The target is prefoldin subunit beta from Candidatus Pacearchaeota: MDQEKIQELQVLERNLQNFSMQRQAFQMELNEAENALNEIKNSSSDIYKMTGTIMIKADKEKTVKELEEKKKLLEMRISSIEKQESLVSSNAEKIRKEIEKDKK

The starting nanobody, numbered sequentially along its chain: QVQLAESGGGLVQPGGSLRLSCSASGGYSSLSRMGWYRQAPGKQRELVASISIAGSPDTNYADSVKGRFTISRDNVEKRVYLEMNNLKPEDTAVYYCNARTVFRDYWGQGTQVTVSS

Here is the predicted structure of the unmutated complex.
Amino acid sequence: MDQEKIQELQVLERNLQNFSMQRQAFQMELNEAENALNEIKNSSSDIYKMTGTIMIKADKEKTVKELEEKKKLLEMRISSIEKQESLVSSNAEKIRKEIEKDKK
Amino acid sequence: QVQLAESGGGLVQPGGSLRLSCSASGGYSSLSRMGWYRQAPGKQRELVASISIAGSPDTNYADSVKGRFTISRDNVEKRVYLEMNNLKPEDTAVYYCNARTVFRDYWGQGTQVTVSS
């Protein structure tokens, strides 16, 4: 009777898991960018970047700009995933309620 | 399968504060919502607060706790917190962590919160 609805829920569950994993990965990248920004802003020390096998002094202002741009991009990607998660979750809840009604 | 571990309960005087924590393992990416329910002796279990895990944060509070309790989530650490301020004797109960997946609800074992002089 509800086998088709159960199969739909299984698809939605996989989609939710995939979106959640993607969001978690982007959130970790965002946290790393925020930590780097805080370290640069809270320190008067020079910063360095690896170029090949050597360390070269990096431009603090350019690095802050790049990190801020990366932060904005990650925030947009996370927001997009959150919208997709909300749609999947809403659809799953509707189907779950339909199954519960049919159990009477 | 989702496994829930609660912490942070205890004895506190009226007007005090407690912070409950619930960690979820074994299926966090499948969760749509997490929350806290409570049950006082002789009463039915009631919703205290819930928050969406999927999507943007969406919170829901019982009228009796609005303005005093705050629910929050940390999707990286896979935890949900309940900050309880201005505690009253009527807040005394066993507080249960709840996690909802597409298919079912999961419950923690509960943590006792006692508000007494």
């Amino acid at each position: 009777m509800d086998q088709e609805k159960i199969q739909e829920l299984q698809v939605l569950e996989r989609n939710l898991q995939n979106f959640s994993m993607q969001r978690q990965a982007f959130q970790m990248e965002l946290n790393e960018a925020e930590n780097a920004l805080n370290e640069i802003k809270n320190s008067s020390s020079d910063i360095y970047k690896m170029t090949g096998t050597i360390m070269i002094k990096a431009d603090k202002e350019k690095t802050v700009k790049e990190l801020e741009e990366k932060k904005k991009l990650l925030e947009m990607r996370i927001s997009s995933i959150e919208k997709q998660e909300s749609l999947v979750s809403s659809n799953a809840e509707k189907i779950r309620k339909e199954i519960e009604k049919d159990k009477k | 399968q989702v496994q829930l571990a609660e912490s942070g309960g205890g004895l506190v005087q009226p007007g005090g504060s407690l912070r409950l924590s619930c960690s979820a393992s074994g299926g966090y990416s499948s969760l749509s919502r997490m929350g806290w329910y409570r049950q006082a002796p002789g009463k039915q279990r009631e919703l205290v607060a819930s928050i969406s895990i999927a999507g943007s944060p969406d919170t829901n509070y019982a009228d009796s706790v609005k303005g005093r309790f705050t629910i929050s989530r940390d999707n990286v650490e896979k935890r949900v917190y309940l900050e309880m301020n201005n505690l009253k004797p009527e807040d005394t109960a066993v507080y249960y962590c709840n996690a909802r997946t597409v298919f079912r609800d999961y419950w923690g074992q509960g943590t006792q919160v006692t508000v007494s002089s």

Every structure and every verdict on binding here comes from computation, not experiment.

Should S56P/F103L be a priority when choosing which binders to make? Not particularly: predicted binding is about the same. The starting nanobody has no convincing placement on the target, while this design does find one. Pro56 in CDR2 rests against the target's Glu82, and Leu103 in CDR3 meets its Leu9, Gln10 and Glu13. Those contacts bring no clear gain, so the start remains the running best.

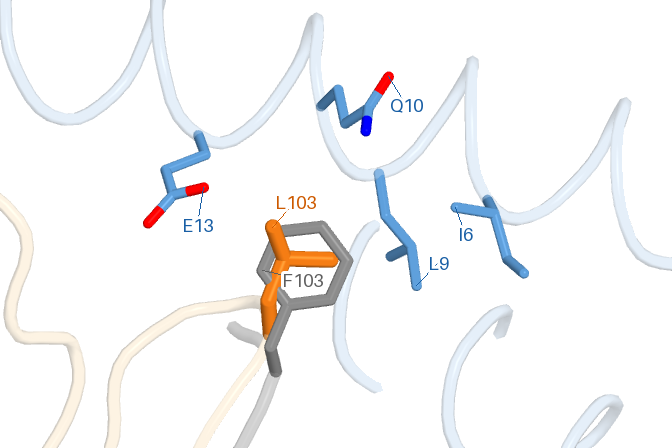
F103L near the target's Ile6, Leu9, Gln10 and Glu13, with the old side chain gray, the new one orange and target residues blue. Dashes in these pictures mark polar contacts in a single prediction; only those that persist from model to model count as bonds in the text.

Does the nanobody bind better with S56K/R100P? No, it is predicted to bind worse. CDR2 gains a positive charge, while CDR3 trades one for a backbone-constraining proline. Neither this design nor the start docks reliably, so no contact explains the drop.

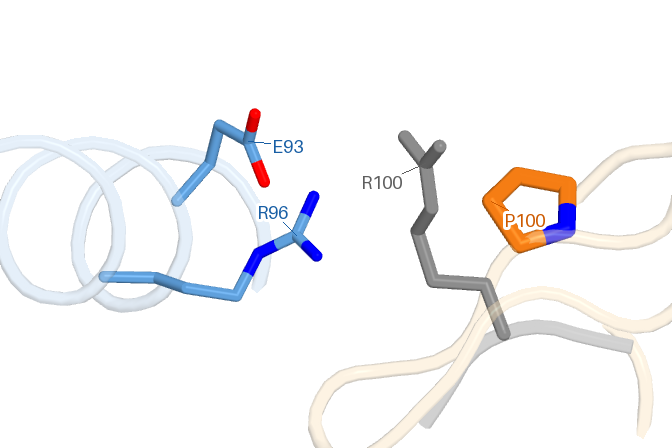
R100P beside the target's Glu93 and Arg96.

What does A54H/F103V do to binding? It impairs predicted binding. A small CDR2 side chain becomes a polar ring, and an aromatic ring in CDR3 shrinks to a short branch. The placement stays uncertain, leaving the cause open.

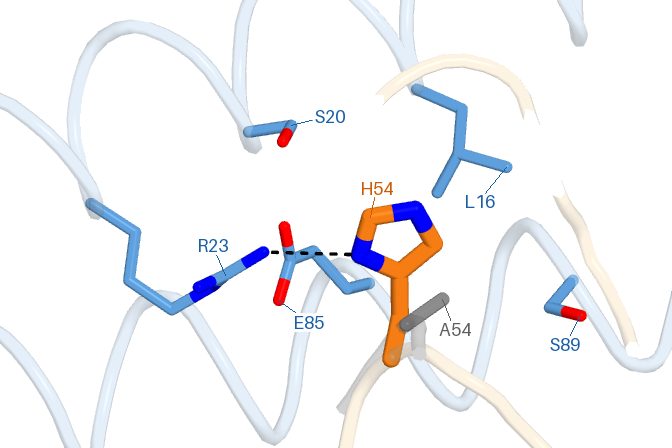
A54H with the target's Leu16, Ser20, Arg23, Glu85 and Ser89.

Hypothetically, would L31I/R100D/R104T make the binder worse or better? Worse, in the model. Besides reshaping a hydrophobic CDR1 residue, it removes both CDR3 arginines and adds an acid. That shift toward negative charge could matter, but there is no dependable interface to check it against.

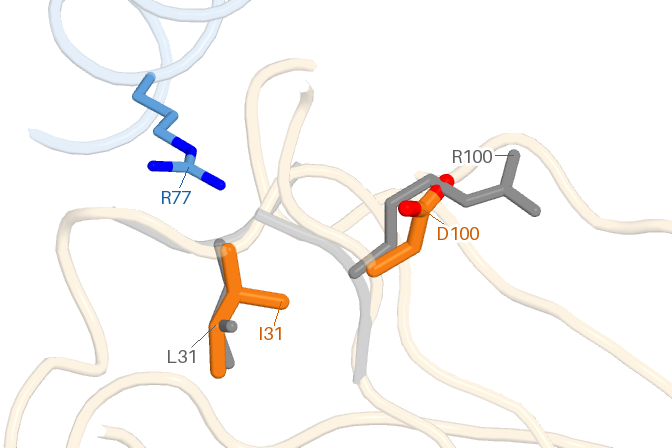
R100D and L31I with the target's Arg77, the old binder overlaid on the new pose.

Does S56Y/V102N/D105Q help, hurt or make no difference? It is predicted to hurt. CDR2 acquires a bulky aromatic, and CDR3 exchanges a hydrophobic residue and an acid for two amides. This design also fails to settle on the target, and the three effects cannot be separated.

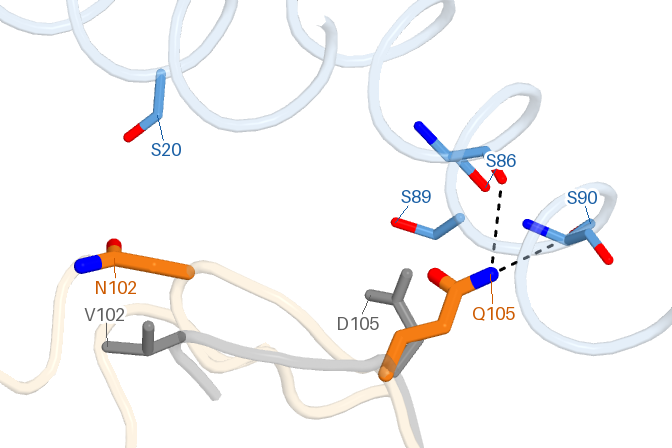
V102N and D105Q with the target's Ser20, Ser86, Ser89 and Ser90, the old binder overlaid on the new pose.

Is S29Q/I53Y/V102D worth prioritizing? No, computed binding falls. CDR1 gets a longer polar side chain, CDR2 an aromatic and CDR3 an acid in place of valine. Both designs that make position 102 polar lose ground, though each has other substitutions and neither offers trustworthy contacts. The start is still the running best.

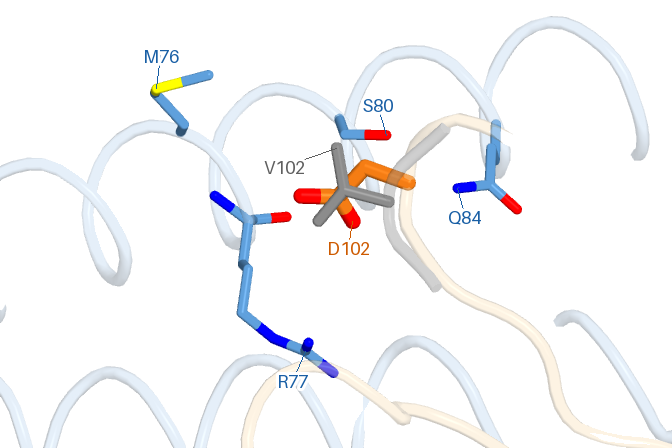
V102D with the target's Met76, Arg77, Ser80 and Gln84, the old binder overlaid on the new pose.

Is binding any better with S29H/S56P/F103L? Yes, it is predicted to be better, and this becomes the running best. Where the start has no defined interface, His29 in CDR1 now lies against the target's Gln17, Ser20, Met21 and Gln24, hydrogen bonding to Ser20 and Gln24. Pro56 again meets the target's Glu82, and Leu103 its Leu9 and Glu13.

Because S56P/F103L alone makes little difference, the gain can be traced to S29H, at least alongside those two. Histidine reaches farther than serine and combines a flat surface with hydrogen-bonding nitrogens, which plausibly suits this mostly polar stretch of helix.

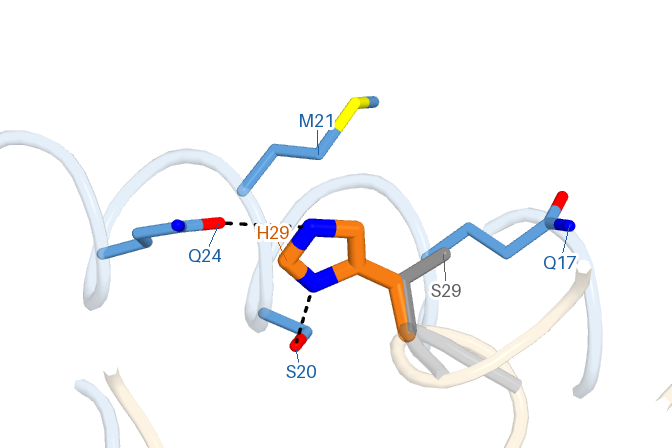
S29H among the target's Gln17, Ser20, Met21 and Gln24.

How does L103F/R104H affect binding? It weakens it in the prediction. The restored Phe103 touches the target's Leu9 and Glu13, just as leucine does. Arg104 only grazes the target's Arg96, and His104 instead grazes Glu13. The nanobody also adopts a different pose, so the loss may reflect overall fit more than any single contact.

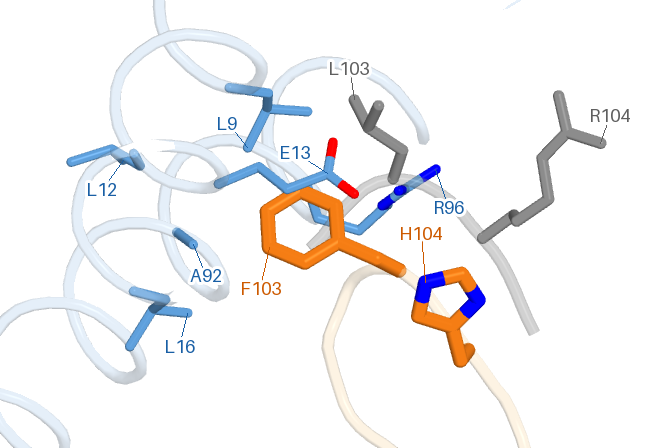
L103F and R104H with the target's Leu9, Leu12, Glu13, Leu16, Ala92 and Arg96.

Would S30N/I53V make the running best a worse binder or a better one? Much worse, by prediction. In the running best, Ser30 in CDR1 sits against the target's Glu13 and hydrogen bonds to Gln17, while Ile53 in CDR2 makes a backbone hydrogen bond with the target's Arg23. After the substitutions, no reliable placement remains. Asparagine may fit poorly where serine sits, or valine may shift CDR2, but the pair does not tell us which.

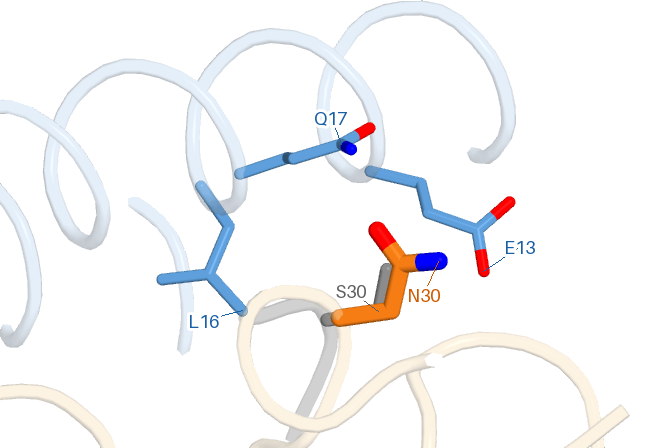
S30N next to the target's Glu13, Leu16 and Gln17.

How does I53L/R100P/L103H rate: helpful, harmful or neutral? Very harmful to predicted binding, with the docking no longer credible. Arg100 in the running best forms a salt bridge with the target's Glu93 and leans on Arg96 despite their like charges. Proline cannot make that bridge. Histidine at 103 puts a polar ring where leucine meets the target's Leu9, and leucine at 53 alters the residue bonded to the target's Arg23. Any of these could contribute.

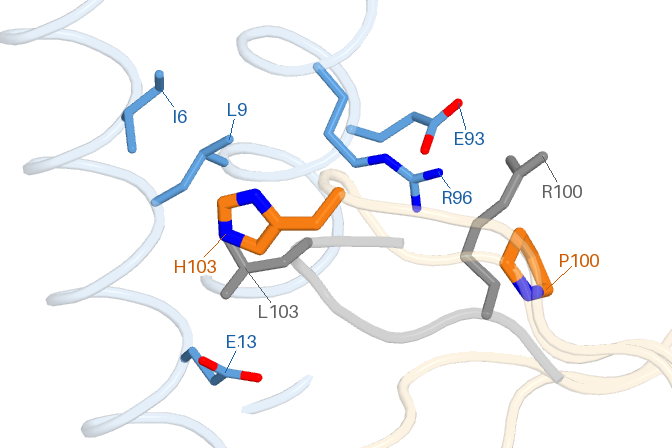
L103H and R100P with the target's Ile6, Leu9, Glu13, Glu93 and Arg96, the variant overlaid on the earlier design's pose.

Should S30P/R100D go to the front of the queue? No, modelled binding drops. Pro30 touches the target's Glu13, Leu16 and Gln17, but lacks serine's hydrogen bond to Gln17. Asp100 loses the salt bridge with the target's Glu93 and only brushes Arg96, although an acid might seem a natural partner for it.

The binder's His29 is affected too. It gains a hydrogen bond to the target's Glu13 but loses contact with Gln17 and Ser20, including the Ser20 hydrogen bond. A substitution can evidently cost a neighboring residue its contacts.

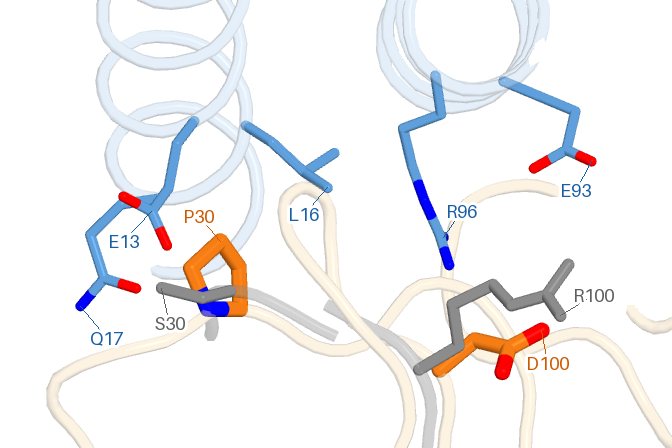
S30P and R100D with the target's Glu13, Leu16, Gln17, Glu93 and Arg96.

Does G55R/T101A give a better binder? No, the prediction is far worse. Gly55 in CDR2 and Thr101 in CDR3 make backbone hydrogen bonds with the target's Glu85 and Arg96 respectively, and the new design has no dependable pose. Glycine permits tight approaches and backbone angles that other residues disfavor, so arginine may disrupt the loop. Losing the hydroxyl at 101 could also matter.

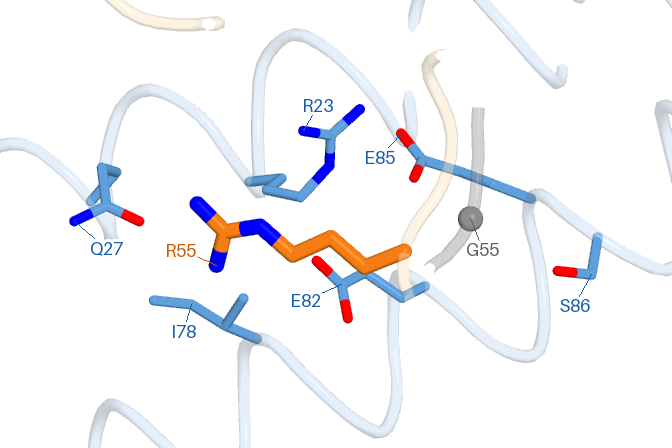
G55R with the target's Arg23, Gln27, Ile78, Glu82, Glu85 and Ser86, the variant overlaid on the earlier design's pose.

What happens to binding with A54V/L103I? Predicted binding is severely impaired. Ala54 in the running best nestles against the target's Leu16, and Leu103 against Leu9 and Glu13. Both replacements are still hydrophobic, yet the model can no longer place the nanobody with confidence. Both also branch close to the backbone, which suggests that shape matters at one or both sites.

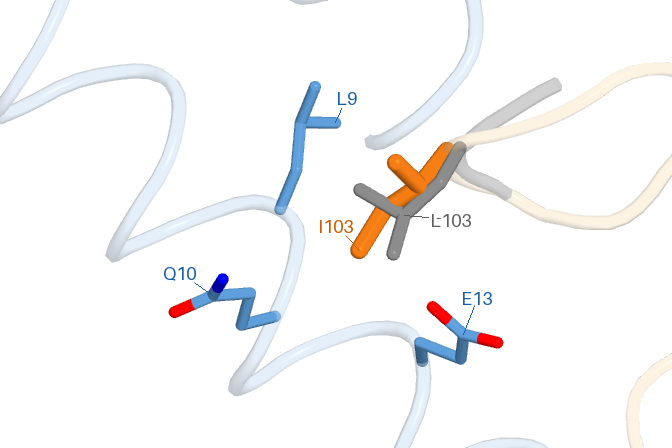
L103I beside the target's Leu9, Gln10 and Glu13.

In principle, would G55N/T101K/L103F be worse or better? Far worse, as modelled. The bound arrangement becomes uncertain, and with it the backbone bonds from positions 55 and 101 and the contacts at 103. Lysine could repel the target's nearby Arg96, and asparagine may lack glycine's fit near Glu85. Both designs that replace Gly55 also change Thr101, so their roles remain entangled.

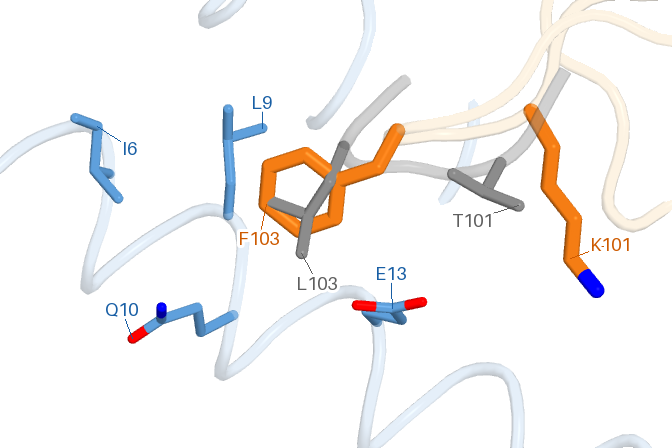
L103F and T101K with the target's Ile6, Leu9, Gln10 and Glu13.

Is T101S/R104D a help, a hindrance or neutral? It helps predicted binding and becomes the running best. Ser101 keeps a small hydroxyl side chain and the backbone hydrogen bond with the target's Arg96. Position 104 goes from glancing contact with Arg96 to no consistent contact at all. Reversing its charge may ease repulsion, but earlier designs that replace Arg104 alongside other changes do worse. The contacts do not settle which substitution helps.

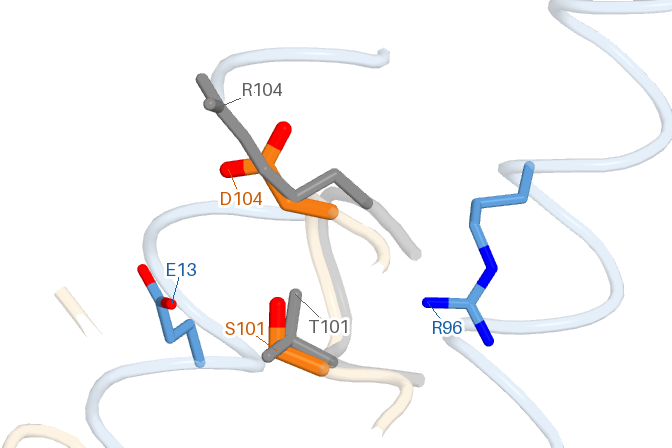
T101S and R104D with the target's Glu13 and Arg96.

Does S32L/V102I deserve priority? Yes, predicted binding rises, and both substitutions are kept. Ser32 in CDR1 hardly reaches the target's Leu16 and Ser89, whereas Leu32 sits firmly against both. Ile102 retains valine's contacts with the target's Leu9, Glu13 and Ala92, and adds Leu12 and Leu16.

The larger hydrophobic side chains probably cover this leucine-rich patch more fully, though neither is tried alone. Elsewhere, the binder's Ala54 loses contact with Leu16, and its framework residue Asn75 gains a backbone hydrogen bond with the target's Gln24.

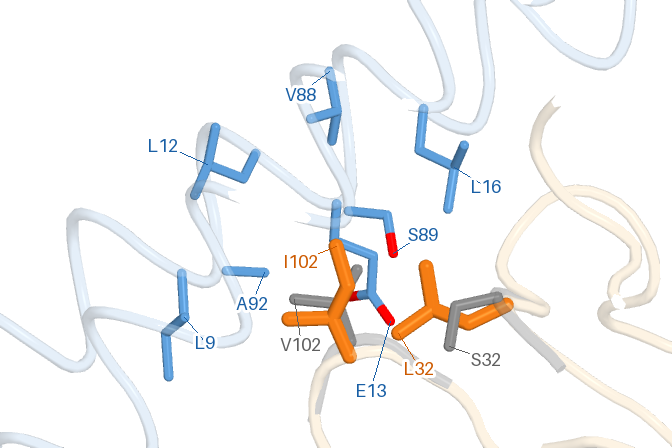
V102I and S32L with the target's Leu9, Leu12, Glu13, Leu16, Val88, Ser89 and Ala92.

That design is the best overall, carrying S29H/S32L/S56P/T101S/V102I/F103L/R104D. It is predicted to bind far better than the start, with moderate confidence in its interface.

Its sequence is: QVQLAESGGGLVQPGGSLRLSCSASGGYHSLLRMGWYRQAPGKQRELVASISIAGPPDTNYADSVKGRFTISRDNVEKRVYLEMNNLKPEDTAVYYCNARSILDDYWGQGTQVTVSS

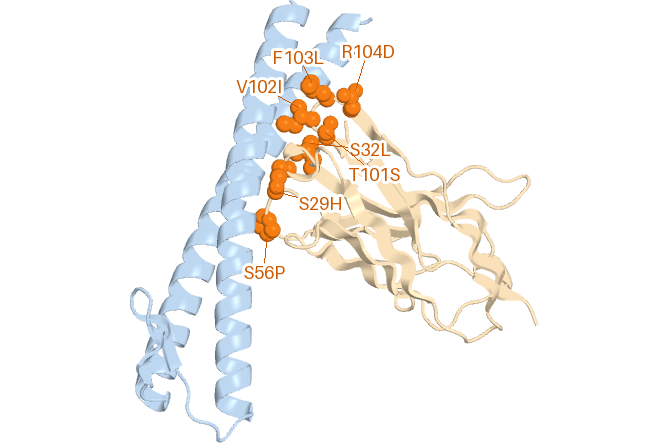
The final complex, with the target pale blue, the binder pale orange and the side chains that differ from the start as orange spheres.

Against this helical target, the predictions favor hydrophobic side chains over the patch formed by Leu9, Leu12, Leu16 and Ala92, supplied by the binder's Leu32, Ile102 and Leu103. Beside that patch they favor histidine at 29, hydrogen bonding to the target's Ser20 and Gln24, and a small serine at 30 against Glu13 and Gln17.

In CDR2, the favored design keeps Ile53 and Gly55, with their backbone bonds to the target's Arg23 and Glu85, and sets Pro56 against Glu82. The framework contributes as well: Arg73 forms a salt bridge with the target's Glu82, Asn75 and Val76 make backbone bonds with Gln24, and Val76 touches Gln27 and Met28.

Near the target's Arg96, the predictions favor a small hydroxyl residue at 101, paired with aspartate at 104. Arg100 is worth keeping provisionally, since every design that replaces it fares worse, although it ends up near the like-charged Arg96 without its Glu93 salt bridge. The changes to avoid are bulk at 54 or 55, polar residues at 102, and replacing Ser30, Ile53 or Leu103, even with something similar. Those warnings all come from combined substitutions, so each is tentative on its own.